An arginine near the start of a helix stood out at this site on the target, an N-acetylglucosamine kinase from Pseudomonadota. The starting minibinder, 64 residues long with three helices, met it with nonpolar side chains, hydrogen bonds and a salt bridge.

Target sequence: MSDAKENADLRLGIDLGGTKIAGIVLDGEARVCAERRVDTPENGYNATLEAIIDLVMALESDIGESGLRLGVGTPGSVLPATGRLRNANSQCLNGKTLGADLERALSREVRLANDADCLALSEARDGAAAEHRNVFGVILGTGVGGGLVIDKQLITGRNGLAGEWGHTCLPWPSSAEMRQPPRCWCGLDSCLEAWISGPGMTADHVRRGGYDIPARDIVERAEAGERLAGATLKVWLQRVARAMAMIVNILDPDVIVVGGGLSQIRWLYSEVPKIWAQHAFADHIDTPLIAAAHGDASGVRGAARLWPLETEPT

Starting binder: MRRRTREDAAKLEPAFSALLEEWFRKNGIDPDADDDPEGQFRALLQLTEDEIDELIDEAAENQQ

In silico complex, binder last:
Amino acid sequence: MSDAKENADLRLGIDLGGTKIAGIVLDGEARVCAERRVDTPENGYNATLEAIIDLVMALESDIGESGLRLGVGTPGSVLPATGRLRNANSQCLNGKTLGADLERALSREVRLANDADCLALSEARDGAAAEHRNVFGVILGTGVGGGLVIDKQLITGRNGLAGEWGHTCLPWPSSAEMRQPPRCWCGLDSCLEAWISGPGMTADHVRRGGYDIPARDIVERAEAGERLAGATLKVWLQRVARAMAMIVNILDPDVIVVGGGLSQIRWLYSEVPKIWAQHAFADHIDTPLIAAAHGDASGVRGAARLWPLETEPT
Amino acid sequence: MRRRTREDAAKLEPAFSALLEEWFRKNGIDPDADDDPEGQFRALLQLTEDEIDELIDEAAENQQ
Repeated sequence: MSDAKENADLRLGIDLGGTKIAGIVLDGEARVCAERRVDTPENGYNATLEAIIDLVMALESDIGESGLRLGVGTPGSVLPATGRLRNANSQCLNGKTLGADLERALSREVRLANDADCLALSEARDGAAAEHRNVFGVILGTGVGGGLVIDKQLITGRNGLAGEWGHTCLPWPSSAEMRQPPRCWCGLDSCLEAWISGPGMTADHVRRGGYDIPARDIVERAEAGERLAGATLKVWLQRVARAMAMIVNILDPDVIVVGGGLSQIRWLYSEVPKIWAQHAFADHIDTPLIAAAHGDASGVRGAARLWPLETEPT
Repeated sequence: MRRRTREDAAKLEPAFSALLEEWFRKNGIDPDADDDPEGQFRALLQLTEDEIDELIDEAAENQQ
């Protein structure tokens, strides 16, 4: 049976993914007390809501506790004015009041944040950026996400849009990039997500004359010496660098931390800083670009951290 | 934007490779030096985006 003081420091996080729902309980030293993972239901919002509720209760049962503070990382973002989710790739979530529905079902206050926000917070609190106050977290994977932590506090923005950098245009475009920019699913042309996501890399490879293959295969072929794949990877690195130079010029963070499947591309860390220096508004840039420390667990750990410890800044 | 067939892509790769080899030769670059398994990619890092696009466009035109 736990000391009541120790229970006050326990935090429960849920990461609501497209294929998996992950849950974690962290203590006051960010140690993992429990964790579980289930498949995301395919049969709609109510099934997903019940899966989250069941997962919360199972995790609490695992550690003999109840009523833990709950944070949830979601795809998309919550509009503060209505409490409704929007822009989730899981269509059943869009328009729903997930926070209110969970609060009703679990009889507790629930905090929500976007998956990139959760990554940035996790890495800033006890991950790769723990020694830094101002952190920009980047997800490069199926999409392009961004999360912003200033003075150790997650910044959500007036409209819940802080860090939605993936839906800004590719800066300093080449002549080819200006002639026929890709259409983003959001309805705009030339969004970073349409260029530098995994699907964006694949689409660029196909436009360049290559095979329609996943981004990870393009990277492997480039590293093995295949010339079209090499061209695709090289141009992708240049686009990432221009995109991140905008972060440096606007926010000038202490560090940029990268998660998502494409964060494993080692050339990001060696080549992007060389290129972004050419686009920064300064003679010298020493901003670190580093990989997330918590890997696949960064999002669910960040969800747990949406409720700070009593000794942490709010 | 036309999605390339497997046959179209198979033809483009060697045409682009031939133009790249000529570019490397003109610029004094040996991508196979030092038996580096990543030497081809490191050599590509030396071209600009415009140079790569120009070579790919030329390779595609040579197949018409």

All structures and binding changes here were computed, not measured. Each design was built on the best one so far, called the working design. Residues numbered up to 64 are the binder's, and higher numbers, including that arginine, Arg227, are the target's.

## Design 1: Glu13→Asp and Phe41→His

With Glu13→Asp and Phe41→His, predicted recognition of the target was poorer than in the starting binder. Glu13 had hydrogen-bonded to the target backbone at Arg227 and Leu228, while Phe41, in helix 2, had nestled among Gly230, Leu233, Lys234, Leu237 and Trp267. The variant could not be placed reliably. Aspartate's shorter reach and histidine's polarity were both plausible causes.

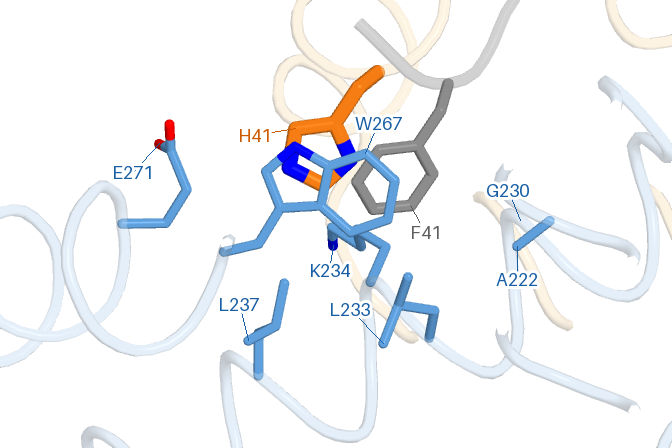
Phe41→His near Leu233, Leu237 and Trp267, with the old side chain gray, the new one orange and target residues blue. Only one of the repeated predictions is pictured each time, with dashes for its possible hydrogen bonds; some don't hold up in repeat predictions, and the text doesn't count them.

## Design 2: Glu13→Asp and Glu49→Pro

Glu13→Asp with Glu49→Pro was computed to reduce affinity. Asp13 lost the backbone hydrogen bonds and only grazed Leu228. In helix 3, Pro49 lay against Val235 and Gln238, without glutamate's hydrogen bond to Ser174 or its salt bridges to Arg239 and Arg242. Both substitutions removed polar anchors, so either could have been responsible.

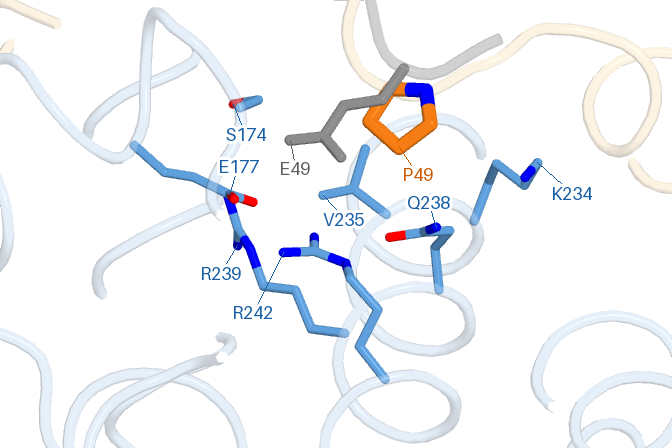
Glu49→Pro with target residues including Ser174, Val235, Arg239 and Arg242.

## Design 3: Glu21→Pro and Phe41→Asp

For predicted binding, Glu21→Pro with Phe41→Asp was highly detrimental. Glu21 had formed the salt bridge to Arg227, and Phe41 had covered a largely nonpolar patch. No dependable complex emerged, but proline may have distorted helix 1, and burying aspartate beside Leu233 and Leu237 would be costly.

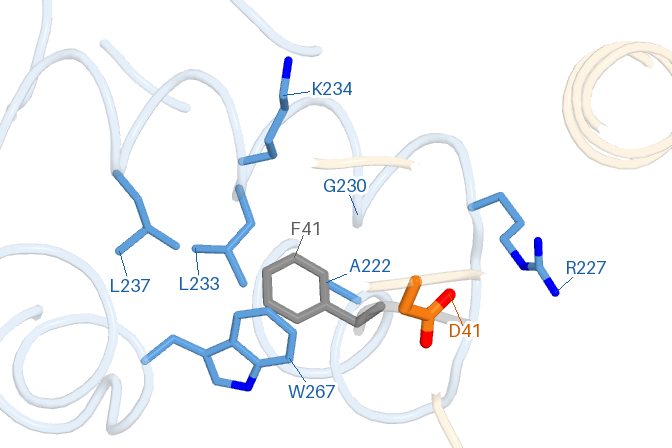
Phe41→Asp with target residues including Leu233, Leu237 and Trp267.

## Design 4: Glu21→Tyr and Leu44→Asp

The binder carrying Glu21→Tyr and Leu44→Asp fell far short of the working design in modelled binding. Its position on the target was uncertain. Tyrosine could not supply Glu21's charge opposite Arg227, and Leu44 had rested on the target's Gly230, which has no side chain to compensate a carboxylate.

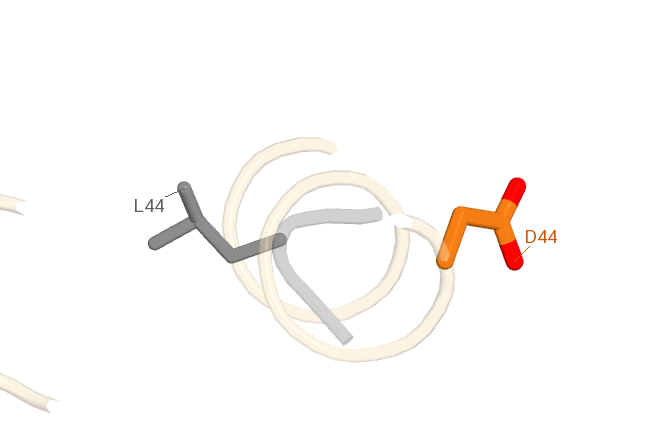
Leu44→Asp, with the old binder overlaid on the new pose and no target residue near enough to draw.

## Design 5: Arg6→Pro and Ser17→Ala

In the Arg6→Pro, Ser17→Ala variant, predicted recognition improved. Ser17 had only brushed Arg227, whereas Ala17 settled against it. Pro6 kept little of the original contact with Tyr211. Elsewhere, the binder's Arg3 lost its salt bridge to Asp212, and Glu13 its packing against Leu228.

Alanine favors helices, and proline is often accommodated at their beginnings, so either substitution might have steadied helix 1. Both were carried into the working design.

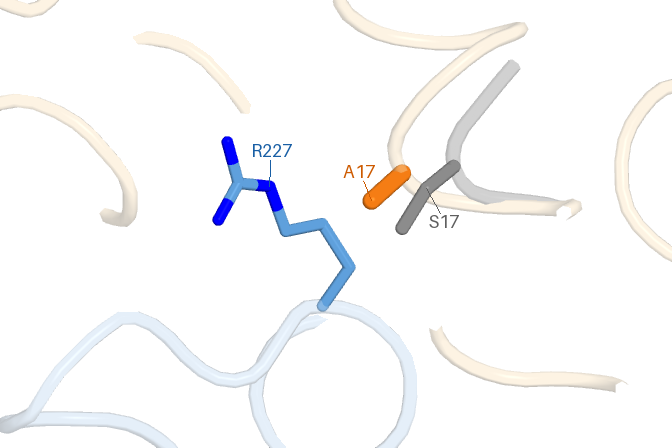
Ser17→Ala beside the target's Arg227.

## Design 6: Phe16→Glu and Leu45→Glu

Phe16→Glu with Leu45→Glu sharply reduced predicted affinity. Phe16 had lain across Arg227, Leu228 and Ala231, and Leu45 against Lys234 and Glu271. The new contacts could not be established. Nearby positive charges might seem to invite glutamate, but lost nonpolar packing probably outweighed any attraction, and Glu271 may have repelled Glu45.

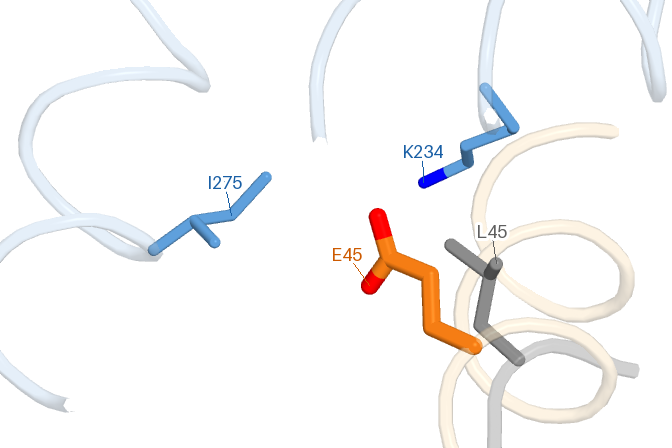
Leu45→Glu with the target's Lys234 and Ile275, the old binder overlaid on the new pose.

## Design 7: Glu21→Tyr and Leu44→Ser

Glu21→Tyr with Leu44→Ser was detrimental to computed binding. Tyr21 gave up the Arg227 salt bridge and found no lasting partner. Ser44 left Gly230 and Ala231, which leucine had covered, and only skimmed Lys234. New contacts from the binder's Ala9 to Gly210 and from Glu49 to Arg208 apparently did not make up the difference.

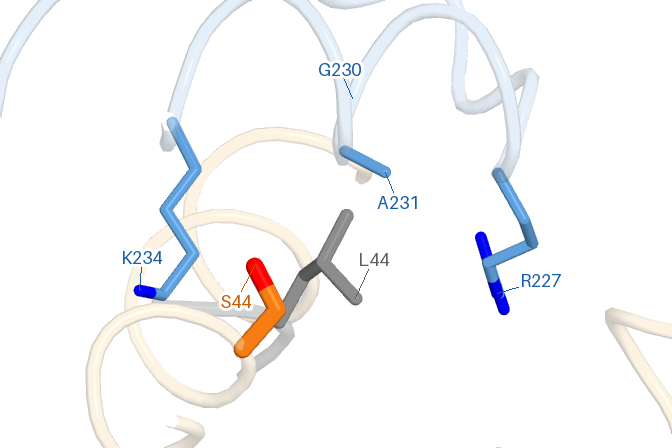
Leu44→Ser with the target's Arg227, Gly230, Ala231 and Lys234.

## Design 8: Arg42→Ala and Leu44→Gly

Carrying Arg42→Ala and Leu44→Gly, the binder underperformed the working design in predicted binding. Position 42 no longer leaned on Trp267, nor position 44 on Gly230 and Ala231. Their neighbors suffered too, with Gln40 losing Arg227 and Phe41 losing Gly230. Despite new backbone hydrogen bonds to the target's Gln238, trimming both side chains seemed to loosen the fit of helix 2.

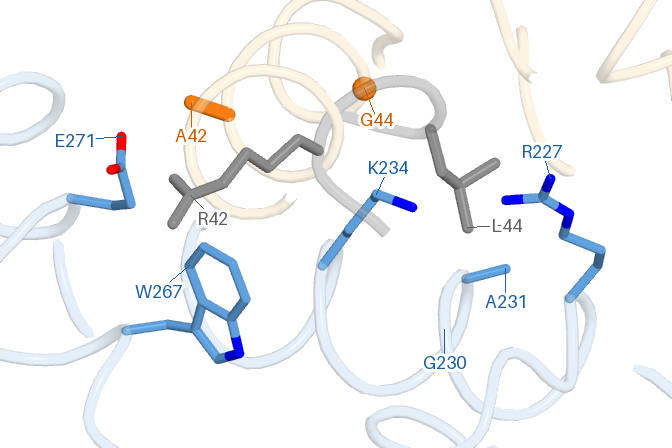
Leu44→Gly and Arg42→Ala with target residues including Gly230, Ala231 and Trp267.

## Design 9: Ile56→Leu and Ala60→Lys

With Ile56→Leu and Ala60→Lys, both in helix 3, modelled recognition improved. Leu56 stayed against Arg208 but let go of Leu228. Ala60 had lacked a stable partner, whereas the longer lysine donated a hydrogen bond to the backbone of Arg208. The binder's Leu45 also gained contact with Trp267 and a backbone hydrogen bond to Lys234.

Lysine's added reach was an appealing explanation, although neither substitution was tested alone. Both joined the working design.

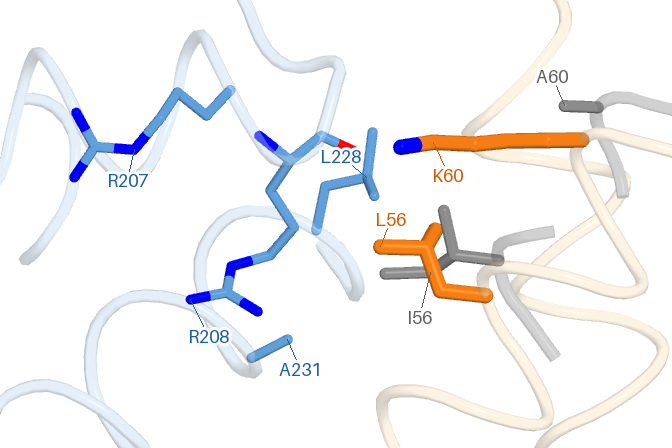
Ile56→Leu and Ala60→Lys with the target's Arg207, Arg208, Leu228 and Ala231.

## Design 10: Phe41→Ile and Leu45→Val

Phe41→Ile with Leu45→Val was predicted to reduce affinity greatly. Ile41 retained Leu233 and Trp267 but lost Gly230, Lys234 and Leu237. Val45 made only glancing contacts, and the backbone hydrogen bond to Lys234 disappeared. Both replacements were hydrophobic, which suggested that this patch also needed size and shape that the smaller, β-branched pair lacked.

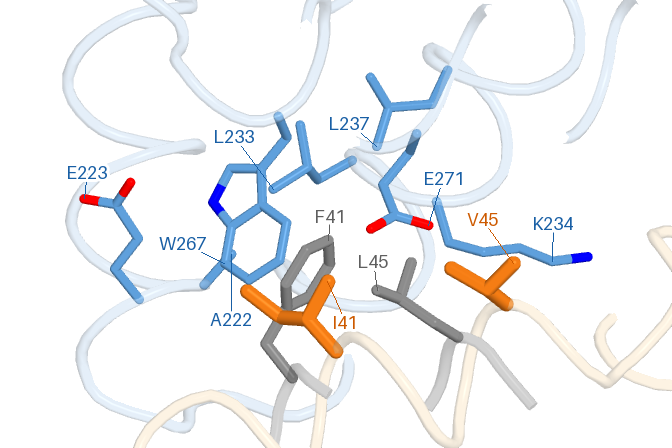
Phe41→Ile and Leu45→Val with target residues including Leu233, Lys234, Leu237 and Trp267.

## Design 11: Glu49→Lys and Leu56→Arg

For modelled binding, Glu49→Lys with Leu56→Arg was severely detrimental. Glu49 had paired with Arg242, and Leu56 had rested against Arg208. No trustworthy arrangement was found, but each substitution put positive charge where a target arginine had been close, making repulsion a reasonable inference.

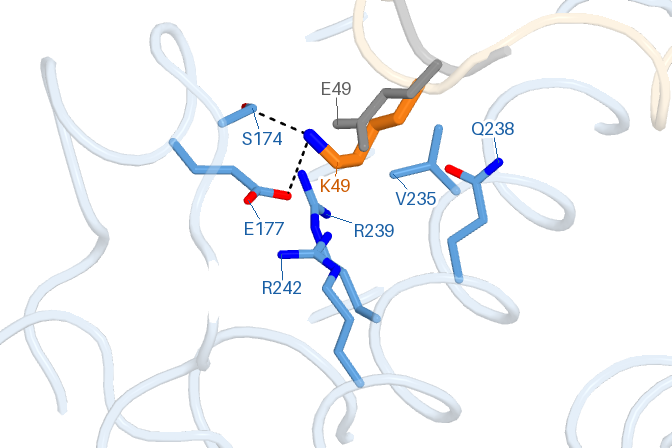
Glu49→Lys with target residues including Glu177, Arg239 and Arg242.

## Design 12: Leu12→Trp and Ala17→Tyr

The binder bearing Leu12→Trp and Ala17→Tyr was expected to bind far less well than the working design. Leu12 had fitted against Gly209 and Leu228, and Ala17 against Arg227. The large rings may have crowded helix 1 off the surface, although the complex was too uncertain to show this.

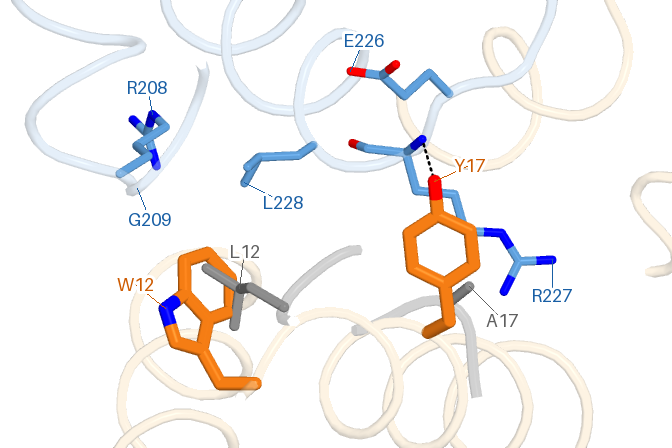
Leu12→Trp and Ala17→Tyr with target residues including Gly209, Arg227 and Leu228.

## Design 13: Ala9→Ile and Leu44→Ile

In the Ala9→Ile, Leu44→Ile variant, computed recognition was better than in the working design. Ile9 kept Tyr211 and added Gly210 in the same target loop. Ile44 kept Gly230 and also reached Arg227 and Lys234, whose long side chains offer nonpolar surface beneath their charged tips. Broader packing at either position could have explained the gain, and both substitutions were kept.

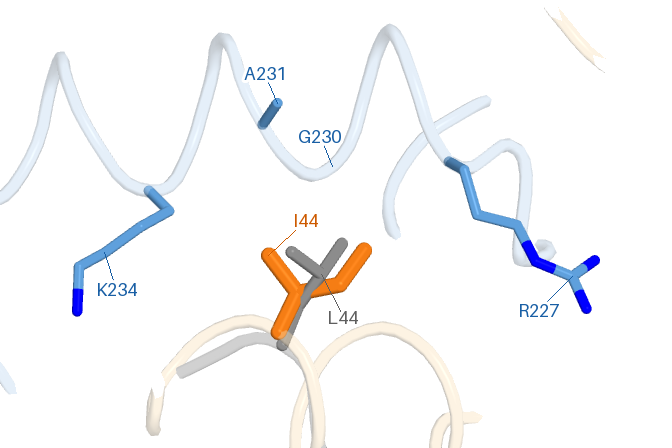
Leu44→Ile with the target's Arg227, Gly230, Ala231 and Lys234.

## Design 14: Arg4→Tyr and Leu20→Gln

Arg4→Tyr with Leu20→Gln brought a large drop in predicted affinity. Arg4, in the binder's opening loop, had held no consistent contact, while Leu20 had pressed against Arg227. That made position 20 the likelier cause, though there was no reliable structure to check.

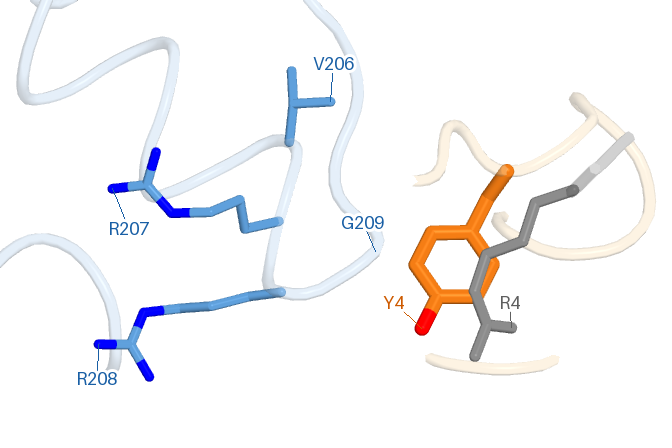
Arg4→Tyr with the target's Val206, Arg207, Arg208 and Gly209.

## Design 15: Leu20→Gln and Asp36→Asn

Leu20→Gln with Asp36→Asn was strongly detrimental to predicted binding. Gln20 still lay against Arg227 and even hydrogen-bonded to it, while loop position 36 had no regular target partner before or after. Packing was lost elsewhere, between Gln40 and Arg227, Phe41 and Lys234, and Glu49 and Gln238. The local contacts did not explain so large a decline. Leu20 may also have supported the binder's own fold.

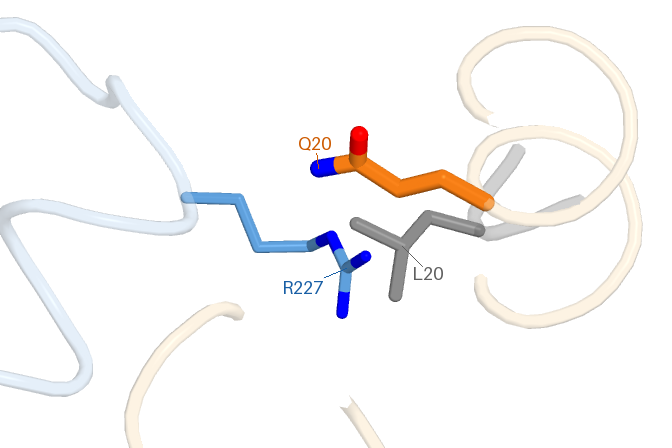
Leu20→Gln beside the target's Arg227, with the old binder overlaid on the new pose.

## Design 16: Phe16→Ala and Leu20→Gln

With Phe16→Ala and Leu20→Gln, the binder trailed the working design by a wide margin in computed binding. No clear binding mode emerged. Alanine removed the ring that had spanned Arg227, Leu228 and Ala231, but its share of the loss was unknown, since every design containing Gln20 had fared far worse.

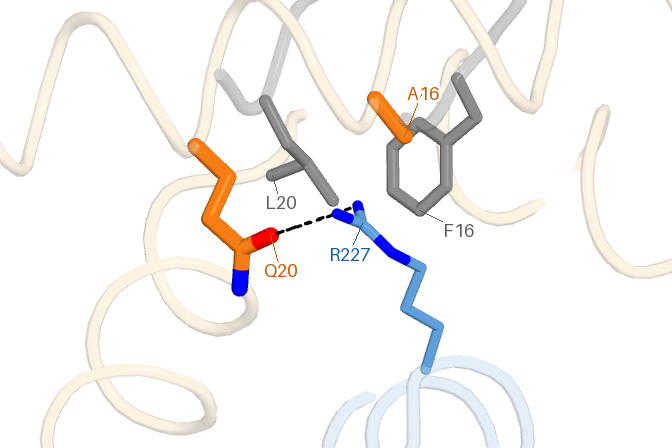
Phe16→Ala and Leu20→Gln with the target's Arg227, the old binder overlaid on the new pose.

## Design 17: Ala10→Asp and Gln40→Asn

In the Ala10→Asp, Gln40→Asn variant, predicted recognition was about equal to that of the working design. Asp10 turned a faint contact with Tyr211 into a hydrogen bond. The shorter Asn40 preserved the packing and hydrogen bond with Arg227 but lost Gly225. The effects may have been small or may have cancelled, and neither substitution was kept.

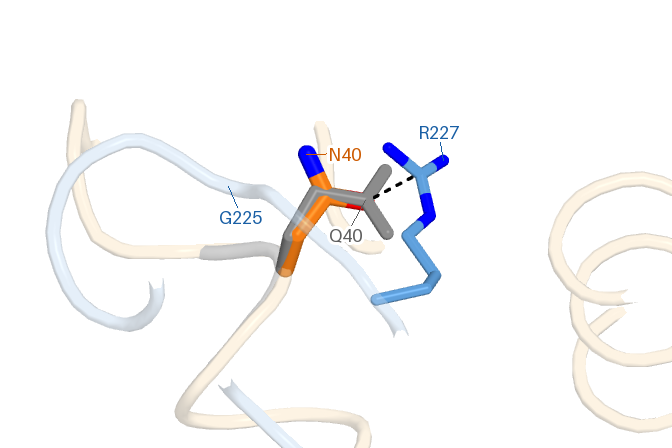
Gln40→Asn with the target's Gly225 and Arg227.

## The overall best design

Design 13 was the best, with a confidently modelled interface and far better predicted binding than the start. It carried Arg6→Pro, Ala9→Ile, Ser17→Ala, Leu44→Ile, Ile56→Leu and Ala60→Lys.

Final binder: MRRRTPEDIAKLEPAFAALLEEWFRKNGIDPDADDDPEGQFRAILQLTEDEIDELLDEAKENQQ

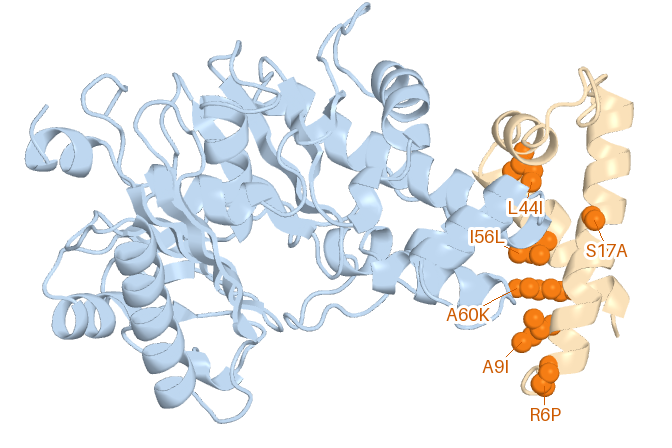
The whole final complex, with the target pale blue, the binder pale orange and side chains that differ from the start as orange spheres.

## What this target wants from a binder

Because substitutions came in pairs, preferences at single positions remained inferences. In helix 1, the predictions favored a nonpolar face of Leu12, Phe16, a small Ala17 and Leu20 around the target's Arg227 and Leu228, with Ile9 on the Gly210–Tyr211 loop. Glu13 supplied the reach for hydrogen bonds to the target backbone, and Glu21 the charge to pair with Arg227.

In helix 2, they favored a large aromatic Phe41 on the patch formed by Leu233, Leu237 and Trp267, supported by Leu45 and by an aliphatic residue such as Ile44 over Gly230. Either amide appeared acceptable at position 40. In helix 3, they favored an acidic Glu49 facing Arg242, with Leu56 against Arg208 and Lys60 reaching its backbone.

The predictions argued against polar or charged replacements on the nonpolar faces, smaller side chains across the packing face of helix 2, bulky rings at 12 and 17 together, proline in place of the salt-bridging glutamates, and positive charges at 49 and 56 together.